Designing a minibinder against SdhE

A phenylalanine juts from a helix of FAD assembly factor SdhE, from Hyphomicrobiales, with lysine, arginine and histidine side chains nearby. An 80-residue minibinder faced this site with its third and fourth helices. Every structure and outcome here was computed from models of the two proteins together, and none was measured.

Target sequence: MTGLNRTSDGLDSRRKRILFRSWHRGTKEMDLLLGGYVEARIGDLEDAELDRLEHLMDAADADLLDWLTGRKPVPTEYDTDIFHAVSDFHNRDQTTN

Starting binder: QSEREKELIKLGLEGIQYYNDYKSGKISEKEAKNFFKSYNDDIMFKAFHYAYKYLKENGLSKKQLKEFEDAFDLYLLANQ

Backbone model:
């Protein structure tokens, strides 16, 4: 089950739902940005971190993308450790450097 | 799509059909949950994933999305 062990293995229902939502956002870029981060971290995040992640995921994709790419400043409401972790993960995925 | 992907799509669409059969009264909630439990959890999760992608590519309506989400919720409940 290569490549599939992290999708649902050992995850409770809340984490499975979050993972599923992260992969089905509606744009390819957002699927990759958010889905990649969530897949890497969903097994390790604590309940409070999941709360902040779910809140972030309730934002509209266009807004999230504007914030993550720096086109608009992230609002205080979403300026969290989780937002910055997603942003940092995105920078690694864009790395040809 | 690979043959494995096609099989998973079929399974996910079947899962949605079981939910719809439960909603319409053709089968009980327990019968629908037993369908989901009869498969390895990772397989069932992937089946929903590929079924969603398939439906999206073929014009997923608001009604179909609701049905999908409710079926997915029943699957999650079955495996709690």
């Amino acid at each position: 089950m290569t490549g599939l062990n992290r999708t649902s293995d050992g995850l409770d229902s809340r984490r499975k739902r979050i993972l599923f939502r992260s992969w089905h956002r509606g744009t390819k870029e957002m699927d990759l940005l958010l889905g990649g981060y969530v897949e890497a971290r969903i097994g390790d995040l604590e309940d409070a971190e999941l709360d902040r992640l779910e809140h972030l995921m309730d934002a509209a994709d266009a807004d999230l993308l504007d914030w993550l790419t720096g086109r608009k400043p992230v609002p205080t409401e979403y300026d969290t450790d989780i937002f910055h972790a997603v942003s940092d993960f995105h920078n690694r995925d864009q790395t040809t450097n | 799509q690979s043959e494995r992907e096609k099989e998973l799509i079929k399974l996910g669409l079947e899962g949605i059909q079981y939910y719809n059969d439960y909603k319409s009264g053709k089968i009980s909630e327990k019968e629908a949950k037993n369908f989901f439990k009869s498969y390895n959890d990772d397989i069932m999760f992937k089946a929903f994933h590929y079924a969603y992608k398939y439906l999206k590519e073929n014009g997923l309506s608001k009604k179909q999305l609701k049905e999908f989400e409710d079926a997915f919720d029943l699957y999650l409940l079955a495996n709690q």

That phenylalanine, target F20, lay against binder F45, Y52, F68 and F72. Below, residues numbered up to 31 belong to the target, and those from 41 onward to the binder. Each variant was made from the current lead, initially the starting design.

The first variant combined D73->F and L76->Y on helix 4. D73 had formed a salt bridge with target R17, while L76 rested against S13, K16 and R17. It scored below the current lead. The binder could not be placed reliably, perhaps because of the lost charge pair, the added bulk or both.

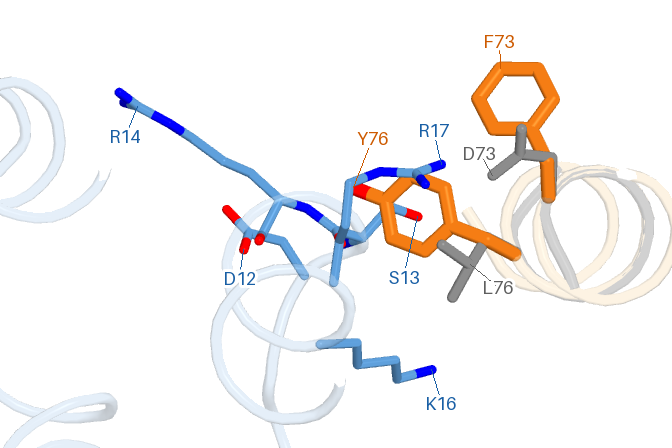
D73->F and L76->Y, overlaid on the earlier pose near target S13, K16 and R17, with old side chains gray, new ones orange and target residues blue. Only one of the repeated predictions is pictured each time, with dashes for its possible hydrogen bonds; the discussion ignores those that don't recur across predictions.

D42->E lengthened a helix 3 aspartate that hydrogen-bonded to target S8 and sat near the like-charged D9. Predicted affinity was about unchanged, and the mutation was not kept. The S8 bond disappeared and the acid stayed near D9, while binder F45 gained contact with target W23, possibly an even trade.

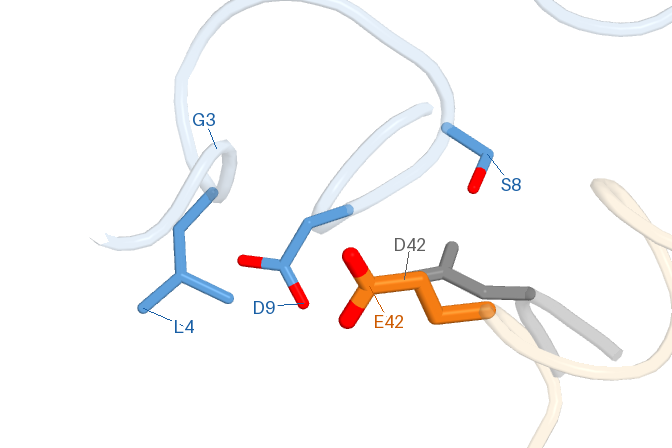
D42->E beside target S8 and D9.

L76->V shortened the leucine lying against target S13, K16 and R17. Predicted affinity decreased, and no dependable binding pose emerged. Valine has less reach and suits helices less well, either of which could explain this.

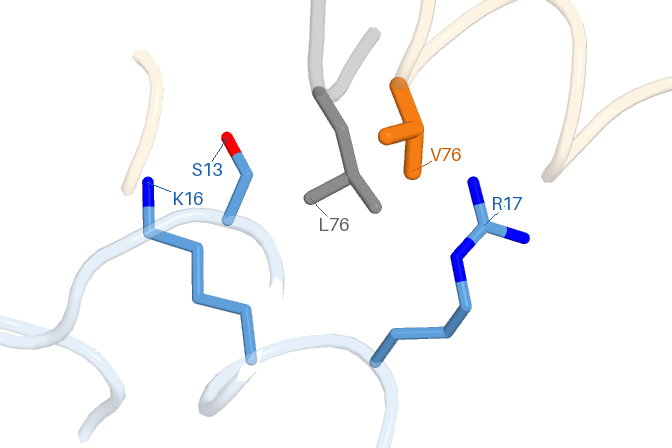
L76->V with target S13, K16 and R17.

At the binder's tail, Q80->N replaced a glutamine that only grazed target S13. The variant scored level with the current lead and was set aside. Asparagine hydrogen-bonded to S13, but a bond at a flexible chain end may offer little over one to water.

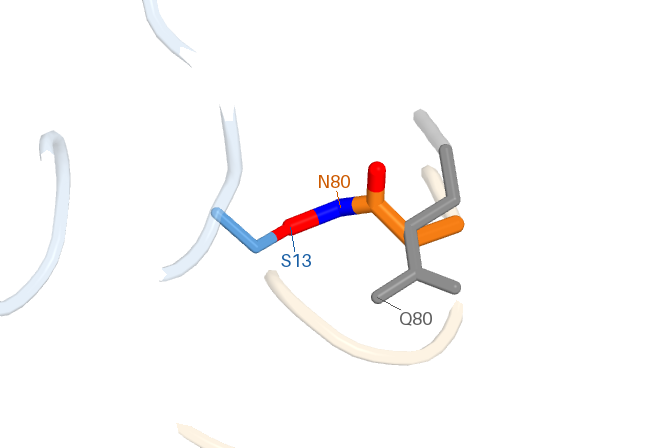
Q80->N next to target S13.

E69->L changed a helix 4 glutamate that had no consistent contact with the target. This variant scored above the current lead and took its place. Leucine settled against target F20 and R21. Elsewhere, binder Y52 gained hydrogen bonds to target D31 and the G26 backbone, and D73 packed against R17. A nonpolar side chain probably suited the surface formed by the aromatic ring and the arginine's hydrocarbon stem.

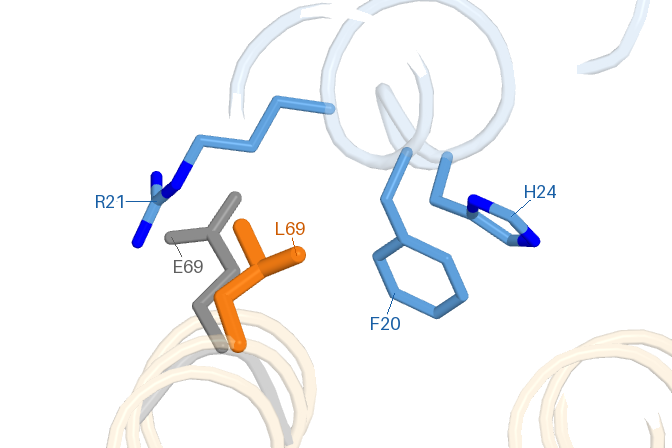
E69->L near target F20, R21 and H24, with the old binder overlaid on the new pose.

On helix 3, H49->L replaced a histidine that touched target L4 and hydrogen-bonded to H24. Predicted affinity decreased sharply, and the binder's placement became uncertain. Leucine's side chain cannot form hydrogen bonds, which suggests that the polar link to H24 mattered.

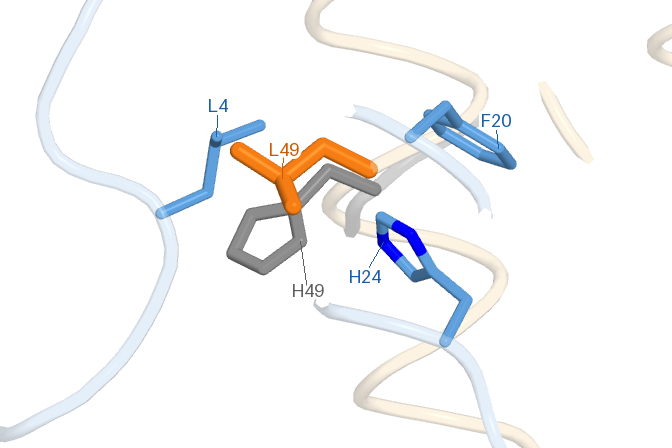
H49->L, overlaid on the earlier pose, with target L4, F20 and H24.

The next variant paired D41->Q with L76->Q. D41, on helix 3, had a salt bridge to target K16, and L76 leaned on K16 and R17. Predicted affinity held roughly steady, so the current lead stayed. Q41 only brushed K16, but Q76 lay against R17 and hydrogen-bonded to the S13 backbone. Binder L65 also gained contact with target G26, while D73 stopped packing against R17. Gains and losses may have cancelled.

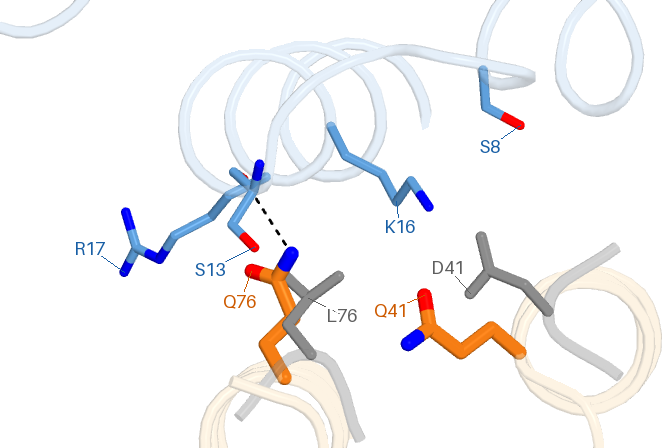
D41->Q and L76->Q with target S13, K16 and R17.

D42->L removed the charge from an aspartate that now touched target T7 and remained near D9. It scored about the same as the current lead and was not retained. Leucine met target N5, and binder K46 and H49 reached M1, but F45 lost F20 and H49 lost L4. Any relief from charge repulsion was apparently small or offset.

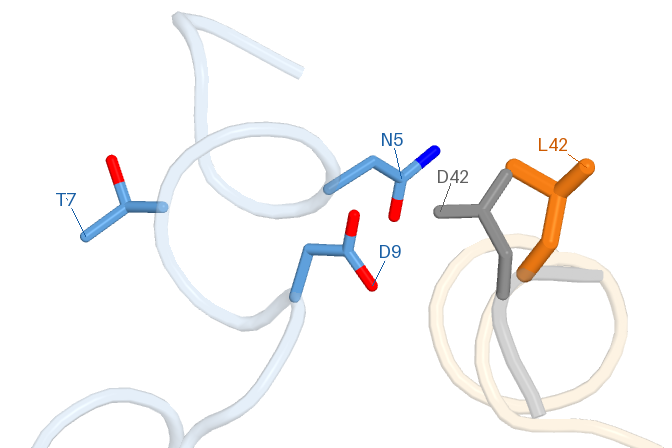
D42->L among target N5, T7 and D9.

D42->E then returned alongside F48->Y, also on helix 3. D42 had been by target T7 and D9, and F48 against F20. Predicted affinity increased, and both mutations entered the current lead. E42 skimmed N5 and was no longer close to D9, while Y48 stayed on F20. Binder D70 gained a salt bridge to target R21, D41 packed against K16, and H49 traded L4 for M1. The benefit may have come from this wider adjustment, and it cannot be assigned to either mutation alone.

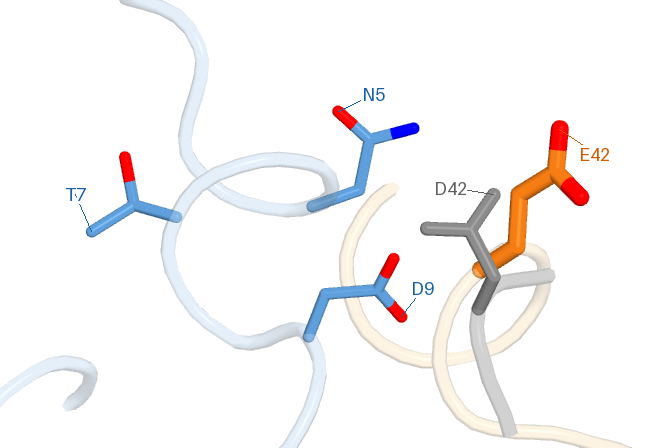
D42->E with target N5, T7 and D9.

K46->R was combined with the reversal Y48->F. K46, on helix 3, had lightly touched target N5, and Y48 had rested on F20. The pair scored below the current lead. Arginine found no stable partner, while F48 still met F20. Binder D41 lost its packing against K16, H49 lost M1, and Y52 lost a hydrogen bond to the R25 backbone, suggesting that helix 3 sat less snugly.

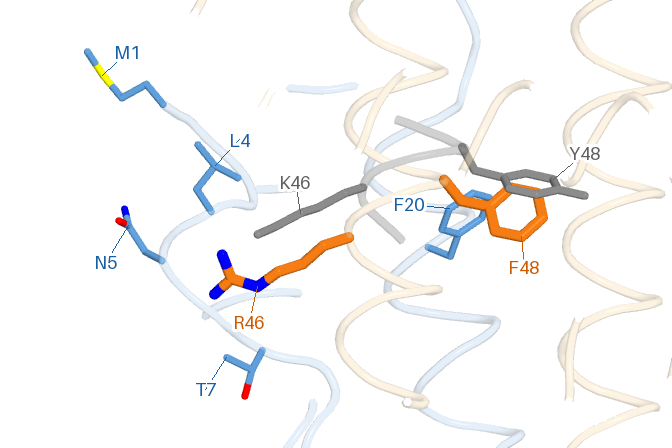
K46->R and Y48->F with target residues including N5 and F20.

Another variant carried K46->R alone, again replacing the lysine beside target N5. Predicted affinity decreased. Arginine made no lasting target contact, so this mutation was enough to cause a drop even with Y48 present. Losing so faint a contact does not readily explain why.

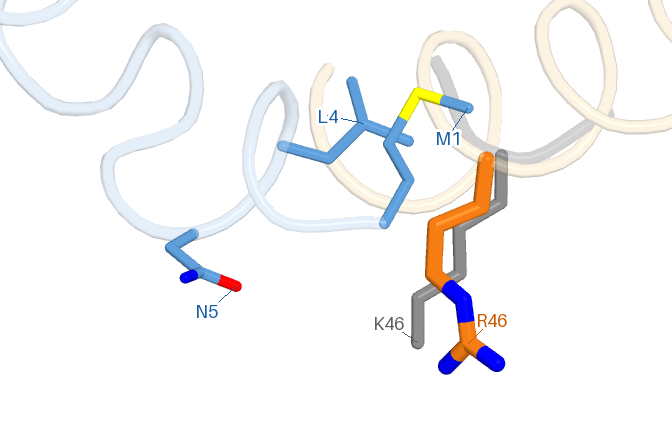
K46->R near target M1, L4 and N5.

E42->R and F72->L came together, changing a glutamate that grazed target N5 and a helix 4 phenylalanine that pressed on F20. The variant scored far below the current lead and had no reliable pose. Removing a ring from beside F20 is a plausible cause, but the charge reversal could also have contributed.

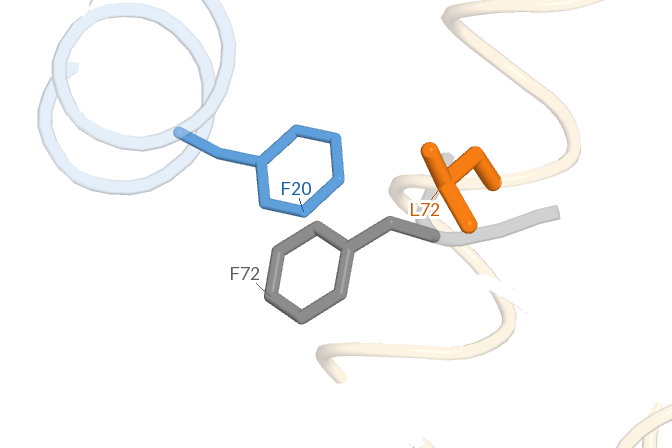
F72->L beside target F20.

D41->E was paired with the reversal L69->E. D41 had both packed against and formed a salt bridge with target K16, while L69 covered F20 and R21. There was a large decrease in predicted affinity. E41 preserved both interactions with K16, whereas E69 touched only R21, and binder D70 lost its bridge to that arginine. The contacts point toward position 69, consistent with the earlier gain from leucine, although D41->E was never tested alone.

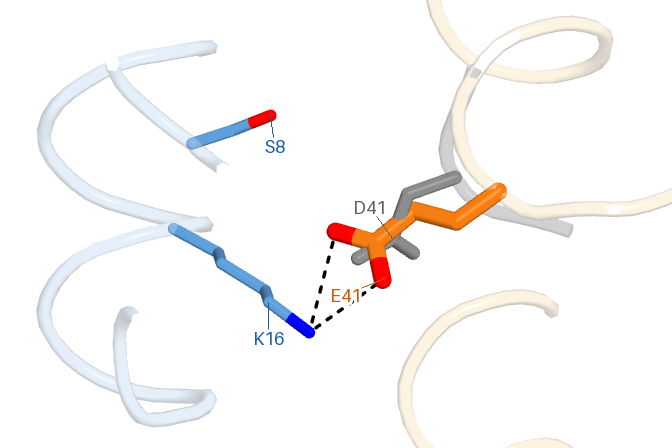
D41->E with target S8 and K16.

Y48->V and L60->Q altered the tyrosine on target F20 and a loop leucine at the edge of G26. Together they scored far below the current lead, with no well-defined pose. Valine may have been too short to reach F20, or glutamine may have unsettled the binder's loop.

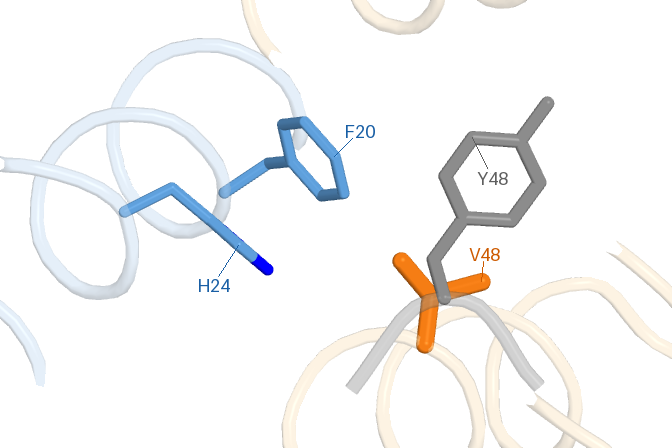
Y48->V near target F20 and H24.

D41->N swapped the aspartate paired with target K16 for a neutral side chain of similar size. Predicted affinity decreased. Asparagine held no consistent target contact, which suggests that the charge was useful. The earlier D41->Q variant lost that charge without a net cost, but it had a different parent and also carried L76->Q, which may have compensated.

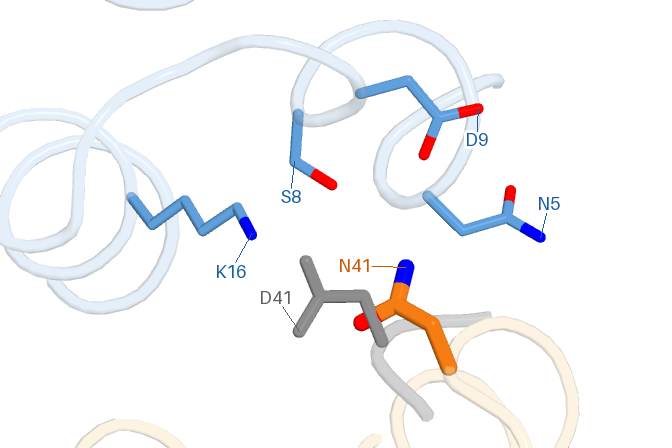
D41->N with target S8, D9 and K16.

E42->V replaced the glutamate that just reached target N5. This variant scored below the current lead. Valine had no steady partner, but so small a change in contacts explains little. Since leucine had been tolerated here, valine's poorer fit in a helix is a likelier reason than the loss of charge.

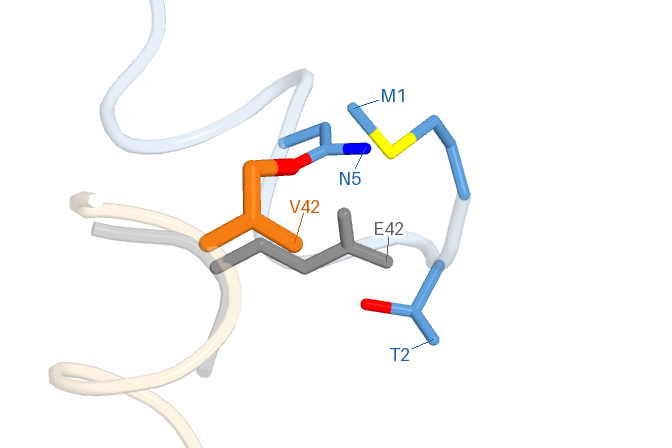
E42->V near target M1, T2 and N5.

Farther along helix 3, K56->M replaced a lysine that formed a salt bridge with target D31. Predicted affinity increased, and the variant became the current lead. Methionine lay against G26 and T27 in a target loop. Covering that loop may have been worth more than the salt bridge, since charged groups pay a price for shedding water when they pair.

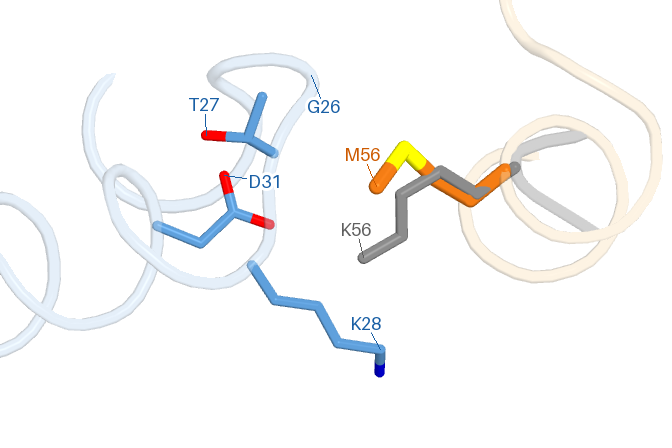
K56->M with target G26, T27, K28 and D31.

L69->M exchanged the leucine on target F20 and R21 for a longer, more flexible nonpolar side chain. It scored far below the current lead. Methionine kept both contacts and added H24, while binder D73 lost its packing against R17. Leucine's branched shape may have fitted better, but the contacts do not account for the size of the drop.

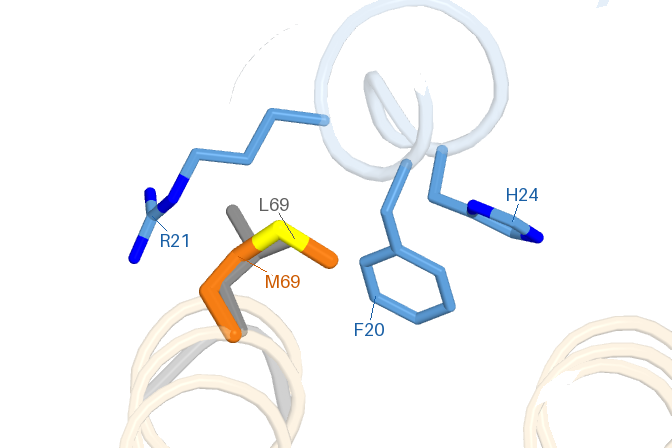
L69->M with target F20, R21 and H24.

The best design overall carried D42->E, F48->Y, K56->M and E69->L. It scored far above the starting binder, and its interface was predicted with confidence.

Final binder: QSEREKELIKLGLEGIQYYNDYKSGKISEKEAKNFFKSYNDEIMFKAYHYAYKYLMENGLSKKQLKEFLDAFDLYLLANQ

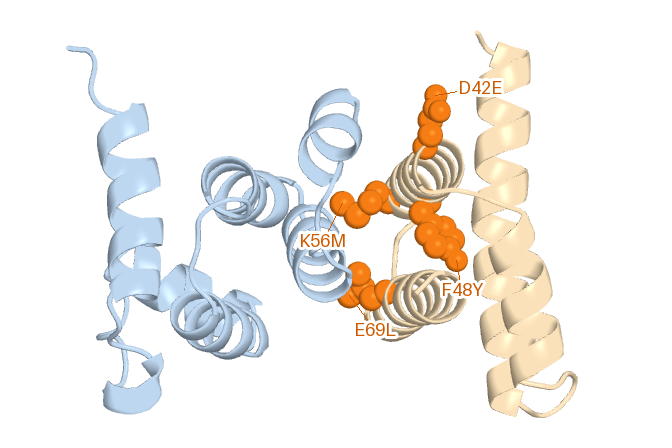
The final complex, with the target pale blue, the binder pale orange and side chains that differ from the start as orange spheres.

The predictions favored a binder that surrounded target F20 with rings at positions 48, 68 and 72 and a leucine at 69. Around that patch, they favored acids facing the target's basic residues, with binder D41 at K16, D70 at R21, and D73 at R17 and R21. Binder F45 and L76 added nonpolar packing by K16. Hydrogen bonds ran from H49 to target H24, and from Y52 to D31 and the backbone of R25 and G26. Against the same target loop, methionine was preferred to lysine at binder position 56.

The predictions argued against leucine at binder position 49, methionine or glutamate at 69, asparagine at 41, arginine at 46, and valine at 42 or 76. Removing the rings at 48 or 72 also looked risky, though that evidence came only from paired mutations.